Stepwise replacements in a minibinder against an Alistipes thioredoxin family protein

The target was a thioredoxin family protein from unclassified Alistipes, possibly a single domain of it.

Target sequence: MGLSMGTGCDSRKGAEYRKLESFMEQRIDLSRLYAPEDLAKSTVRMPGPKIVHYLDSSGCVGCKLQSLRMWNVVRGRMRVPVVLVVHVPDMQAIHAQMKMIHFTLPVLYDTLGSFAATYHIDREAYHTFLLNGRNQPRAVGNPIGSDKIWRLYESAIRSDE

Starting binder sequence: MSEKQYDKLLKLYEKLSKKSKGRAALHYSPELGVAILQDGNKRYVFPFNDVTDEEFDKQLEEAREKFEI

Every structure and binding outcome here came from prediction, not measurement.

Step 1 changed binder Tyr6 to Glu and Pro47 to Ile. Predicted engagement of the target waned sharply, leaving no reliable pose. Tyr6, in the first helix, had lain against target Lys148 and Arg151 and hydrogen-bonded to the Lys148 backbone, while strand residue Pro47 had touched target Met5. Glutamate suited the local charge but lacked the ring's broad surface, a possible cost. The starting design remained the parent sequence.

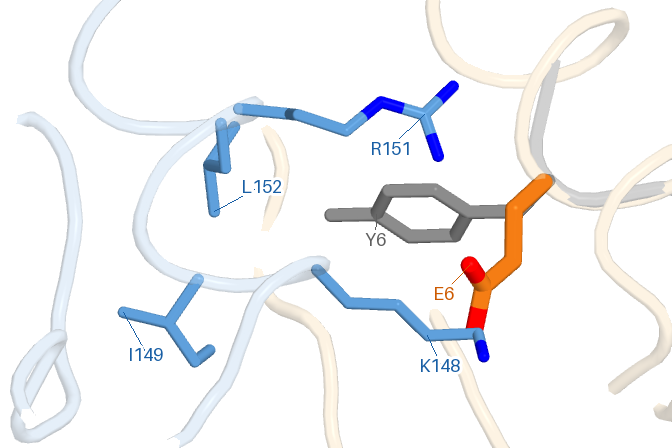
Tyr6 to Glu, laid onto the earlier pose near target Lys148 and Arg151, with the old side chain gray, the new one orange and target residues blue. Only one of the repeated predictions is pictured each time, with dashes for its possible hydrogen bonds; the discussion ignores those that don't recur across predictions.

Step 2 changed binder Met1 to Ile, Ala24 to Lys, Arg43 to Glu and Tyr44 to His. The set was predicted to weaken binding greatly, with no dependable pose, and was dropped. Arg43, on the third strand, had formed a salt bridge with target Glu21, so reversing its charge plausibly brought repulsion. Met1 had made a backbone hydrogen bond to target Lys148, and the other two had only grazed the target.

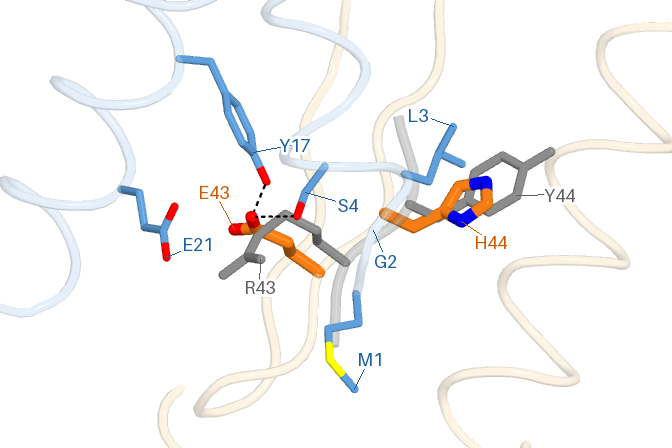
Arg43 to Glu and Tyr44 to His near target Met1, Tyr17 and Glu21.

Step 3 changed binder Met1 to Asp, Tyr6 to Arg, Leu26 to Asp and Gln38 to Asn. The variant lost much of its predicted affinity, could not be placed with confidence and was discarded. Leu26, on the first strand, had rested on target Leu152, an unfavorable partner for aspartate. Arginine at position 6 may also have repelled target Lys148 and Arg151.

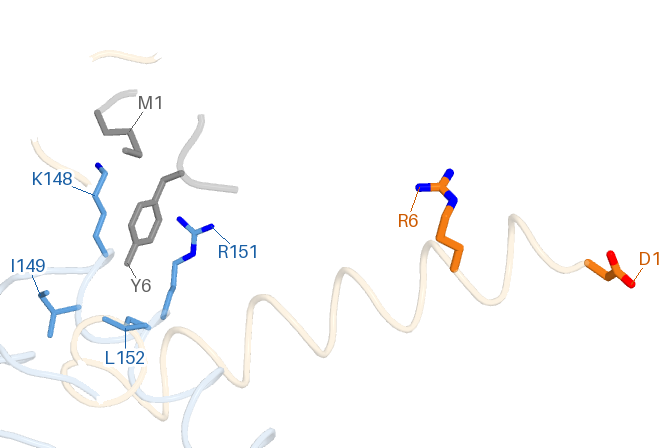
Tyr6 to Arg and Met1 to Asp, laid onto the earlier pose near target Lys148 and Arg151.

Step 4 changed binder Leu26 to Trp and His27 to Phe. The pair was strongly affinity-reducing in the model and was not kept. Leu26 had met target Leu152, and His27 had met target Leu20, Met24 and Val140. Both new rings suited such nonpolar surroundings, so crowding was a possible cause, but no trustworthy pose emerged to show it.

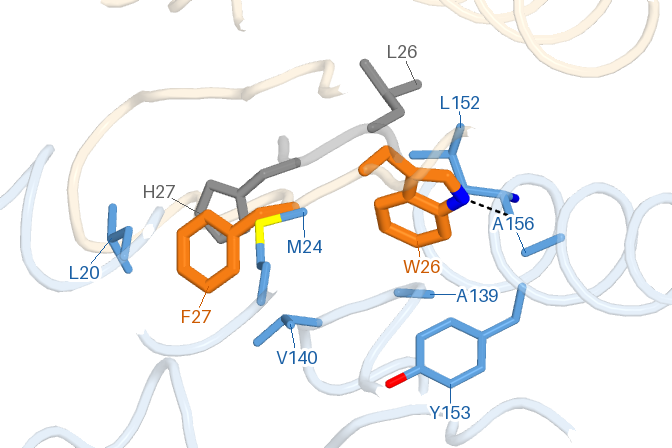
Leu26 to Trp and His27 to Phe near target Leu20, Met24, Val140 and Leu152.

Step 5 changed binder Leu10 to Asn and Glu14 to Arg, both in the first helix. Modelled engagement fell steeply, no convincing pose remained, and the parent sequence stood. Leu10 had packed against target Arg151 and Leu152, while Glu14 had hydrogen-bonded to target Ser155 and paired with Arg158. The variant probably both gave up hydrophobic contact and set like charges together.

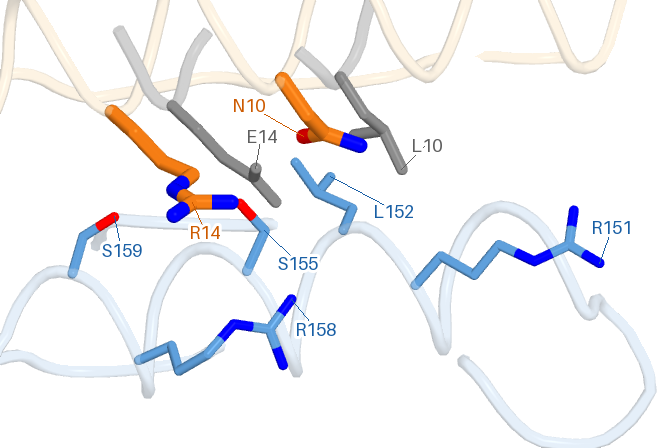
Glu14 to Arg and Leu10 to Asn near target Arg151, Leu152, Ser155 and Arg158.

Step 6 changed binder loop residues Glu31 to Tyr and Leu32 to Tyr. These were predicted to weaken binding and were set aside. Position 31 still only brushed target Arg123. Leu32 had lain on target Tyr17, whereas Tyr32 lay against Lys13 and Glu16, perhaps a poorer fit for the loop.

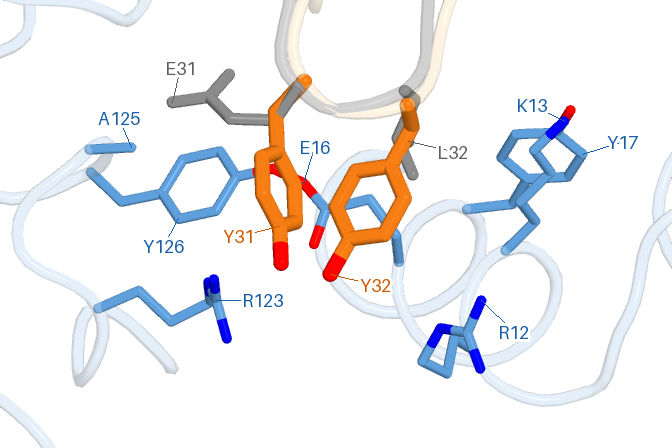
Leu32 to Tyr and Glu31 to Tyr near target Lys13, Glu16, Tyr17 and Arg123.

Step 7 changed binder Glu14 to Trp, Ser17 to Pro, His27 to Ile and Tyr28 to Gln. The variant suffered a large loss of predicted affinity, had no credible pose and was dropped. Glu14 and Ser17 had hydrogen-bonded to target Ser155 and Ser159, His27 had occupied the nonpolar patch, and Tyr28 had leaned on target Lys148. Proline could also have distorted the helix, so several causes were possible.

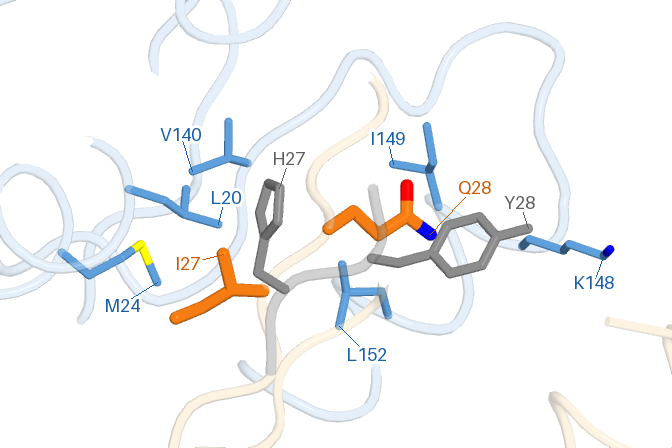
His27 to Ile and Tyr28 to Gln near target Leu20, Met24, Val140 and Lys148.

Step 8 changed binder Asn41 to Lys and Asn49 to Glu. The pair was affinity-enhancing in the prediction, and the variant became the parent sequence. Neither loop position touched the target consistently before or after, so the contacts did not explain the gain.

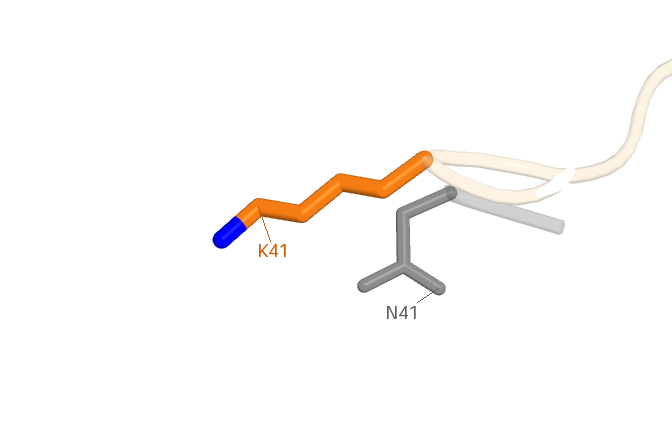
Asn41 to Lys, with no target residue close enough to be drawn.

Step 9 changed binder strand residues Ser29 to Val and Val45 to Thr. Predicted engagement persisted about unchanged, and the parent sequence was retained. Val29 reached target Leu20, where serine had made no lasting contact. Thr45 stayed on target Tyr17 as valine had, and binder Gln38 lost contact with target Glu21. Small gains and losses may have cancelled.

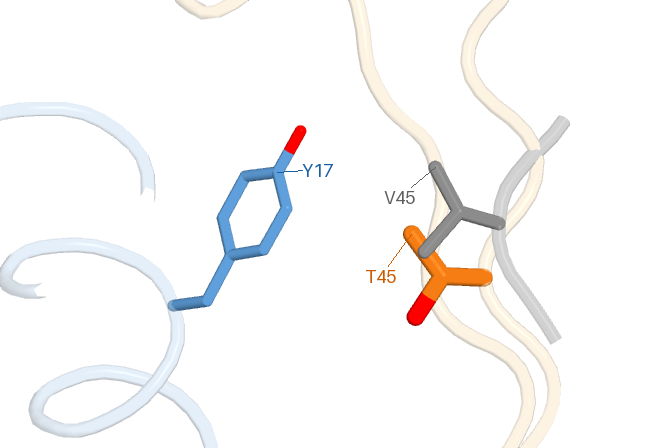
Val45 to Thr beside target Tyr17.

Step 10 changed binder Tyr13 to Leu, Ser17 to Gly, Leu26 to Lys and Glu31 to Ile. The set was predicted to weaken binding severely, gave no reliable pose and was discarded. Tyr13, in the first helix, had covered target Leu152, Ser155 and Ala156, and Leu26 had also met Leu152. Shrinking one and charging the other probably undermined that packing. Ser17 and Glu31 had offered little contact, though glycine tends to loosen a helix.

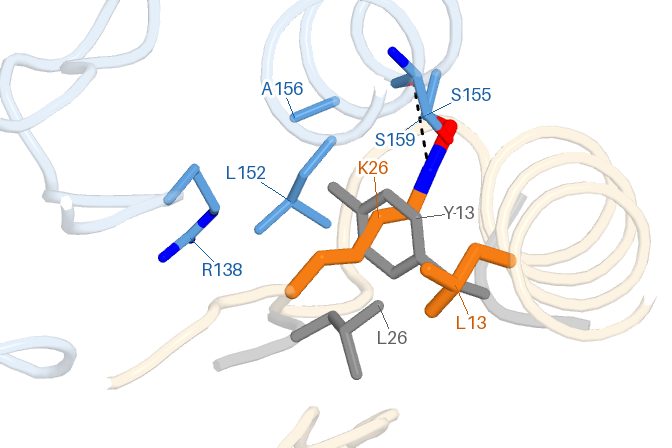
Leu26 to Lys and Tyr13 to Leu near target Leu152, Ser155 and Ala156.

Step 11 changed binder Leu32 to Pro and Ile36 to Tyr. The variant lost predicted affinity and was not kept. Pro32 touched target Glu16, as Leu32 did in the current parent sequence. On the second strand, Ile36 had contacted target Tyr17 and Leu20, but Tyr36 kept only Tyr17. Binder His27 also traded target Val140 for Glu21, suggesting a disturbed hydrophobic fit.

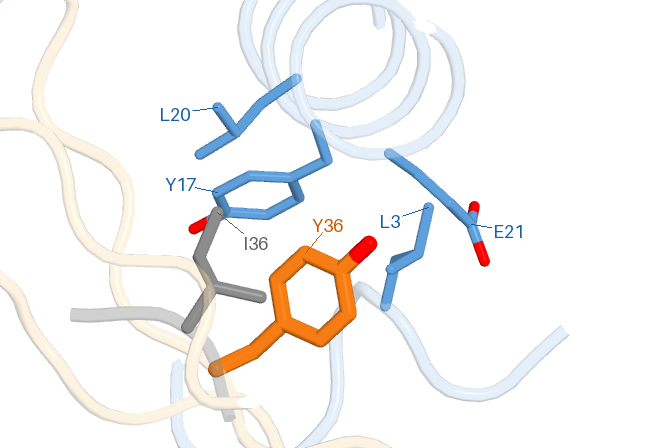
Ile36 to Tyr near target Tyr17, Leu20 and Glu21.

Step 12 changed binder Glu31 to Gln and Leu32 to Phe. The pair was affinity-reducing in the model and was dropped. Position 31 still had no stable partner, and Phe32 met target Glu16 just as leucine had, so the contacts left the decline unexplained.

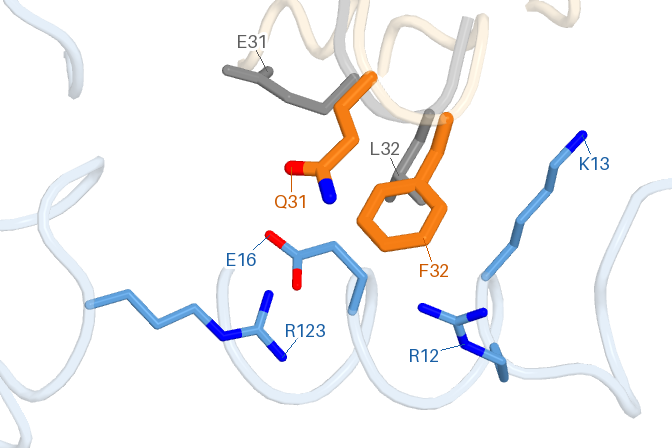
Leu32 to Phe and Glu31 to Gln near target Lys13, Glu16 and Arg123.

Step 13 changed binder Leu10 to Tyr, Leu32 to Gln, Ile36 to Met and Gln38 to Asn. Computed engagement waned greatly, no dependable pose was found, and the parent sequence stood. The old side chains had packed against target Arg151 and Leu152, Glu16, Tyr17 and Leu20, and Glu21, respectively. Tyrosine may have fitted poorly in the space Leu10 filled, but the effects could not be separated.

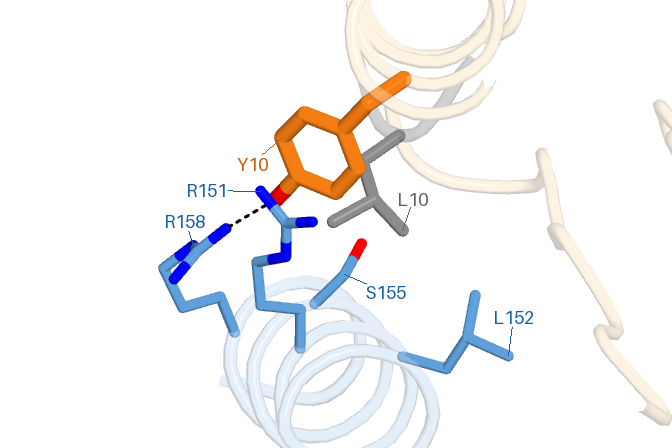
Leu10 to Tyr near target Arg151, Leu152 and Ser155.

Step 14 changed binder Glu3 to Asp, Ser17 to Ala, His27 to Phe and Ser29 to Val. The set was predicted to strengthen binding greatly, and the variant became the parent sequence. His27 had touched target Leu20 and Val140, whereas Phe27 spread across Met24, Pro137, Arg138, Ala139 and Val140. Val29, unlike serine, reached target Leu20 and Tyr126. Binder Tyr13 and the Ala24 backbone gained hydrogen bonds to target Arg138, and Ala25 packed against it. Asp3 kept the salt bridge to target Lys148, lost the one to Arg151, and escaped a close approach to the like-charged Asp147. Ala17, like serine, only skimmed target Ser159.

Fuller coverage of the nonpolar patch was a plausible cause, but no replacement was isolated. Phe27 had also been present in the predicted loss of step 4, and Val29 in the neutral step 9, so their value seemed to depend on what accompanied them.

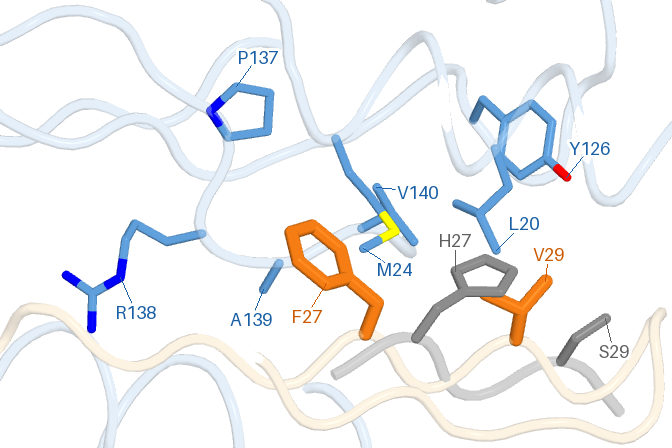
His27 to Phe and Ser29 to Val near target Leu20, Met24, Tyr126 and Pro137 through Val140.

Step 15 changed binder Leu10 to Thr, Leu26 to Phe, Phe27 to Tyr and Leu32 to Asp. The variant lost a great deal of predicted affinity and was discarded. The pose shifted, and Thr10 gave up target Arg151 and Leu152, merely brushing Ser155. Binder Tyr13 lost its contacts with target Leu152 and Arg138. Phe26 stayed on Leu152, and both it and Tyr27 gained hydrogen bonds to the target backbone. Asp32 paired with target Arg123 but sat close to the like-charged Glu16. The new polar bonds apparently did not make up for the loosened helix packing.

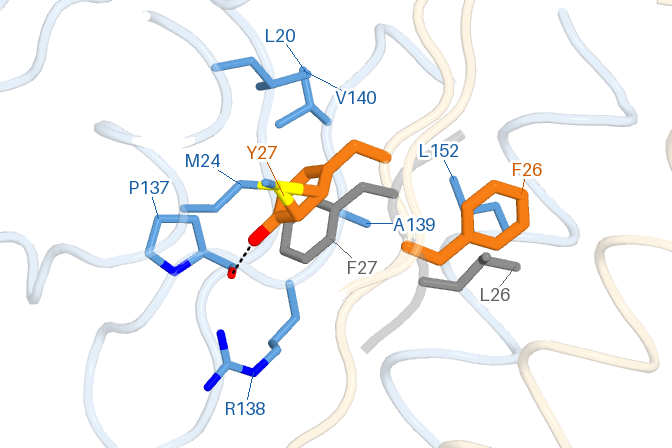
Phe27 to Tyr and Leu26 to Phe near target Met24, Pro137, Arg138, Val140 and Leu152.

Step 16 changed binder Leu10 to Asp and Leu32 to Asn. The pair was strongly affinity-reducing in the prediction, yielded no credible pose and was dropped. Although aspartate could in principle pair with target Arg151, it probably could not replace leucine's packing on Leu152. Asn32 also removed the leucine that had rested on target Glu16.

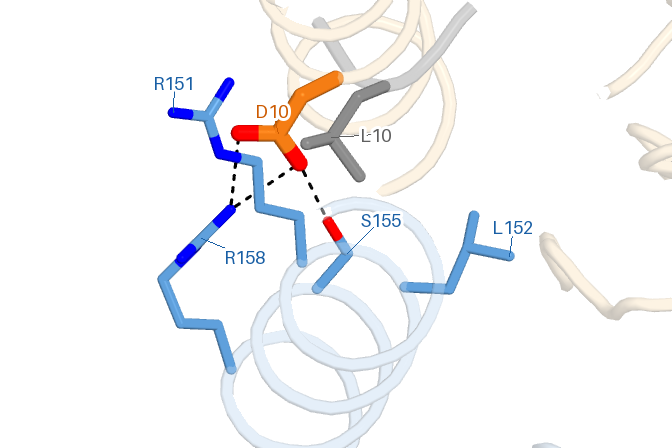
Leu10 to Asp near target Arg151, Leu152 and Ser155.

Step 17 changed binder Asp3 to Val and Leu10 to His. Predicted engagement dropped sharply, no reliable pose remained, and the parent sequence was retained. Valine could not keep the salt bridge to target Lys148, and the flat, polar histidine likely fitted less well than leucine against target Arg151 and Leu152.

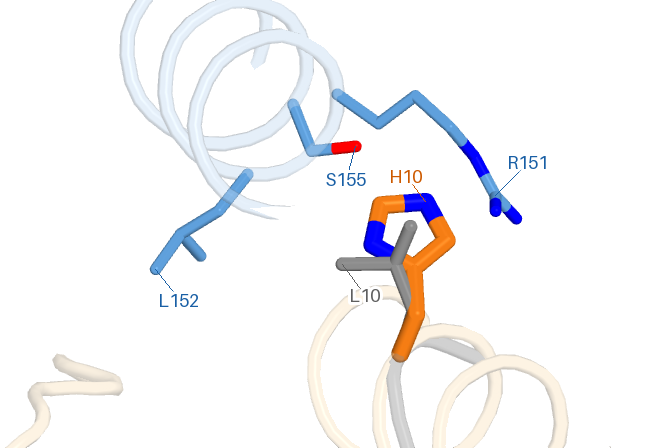
Leu10 to His, laid onto the earlier pose near target Arg151, Leu152 and Ser155.

The best design was the step 14 variant, carrying Glu3 to Asp, Ser17 to Ala, His27 to Phe, Ser29 to Val, Asn41 to Lys and Asn49 to Glu. It was predicted to bind far better than the start, with a confidently modelled interface.

Final binder sequence: MSDKQYDKLLKLYEKLAKKSKGRAALFYVPELGVAILQDGKKRYVFPFEDVTDEEFDKQLEEAREKFEI

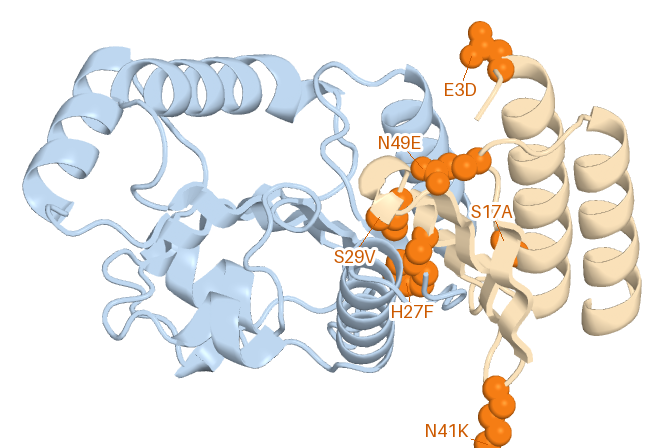
The final complex, with the target pale blue, the binder pale orange and side chains that differ from the start as orange spheres.

The predictions favored a binder whose first helix and sheet covered two hydrophobic areas of the target. Around target Leu152, they favored binder Leu10, Tyr13 and Leu26. Every variant that replaced either leucine was predicted to bind far worse, although none did so in isolation. Across target Tyr17, Leu20, Met24 and Val140, the favored side chains were nonpolar: Phe27, Val29, Ile36 and Val45, with threonine apparently tolerated at 45. Leucine remained the preferred residue at loop position 32.

Around these areas, the predictions favored complementary charges: binder Asp3 and Asp7 facing target Lys148 and Arg151, binder Arg43 facing target Glu21 and Glu25, and binder Glu49, which paired with target Lys13 in the final model. Binder Tyr6 and Tyr28 supplied rings against target Lys148, Glu14 hydrogen-bonded to target Ser155, and Tyr13 and the loop backbone held target Arg138. The changes to avoid, judging from combined replacements, were polar or bulkier residues at 10 and 26, loss of the ring at 6 or 13, and charge reversal at 14 or 43.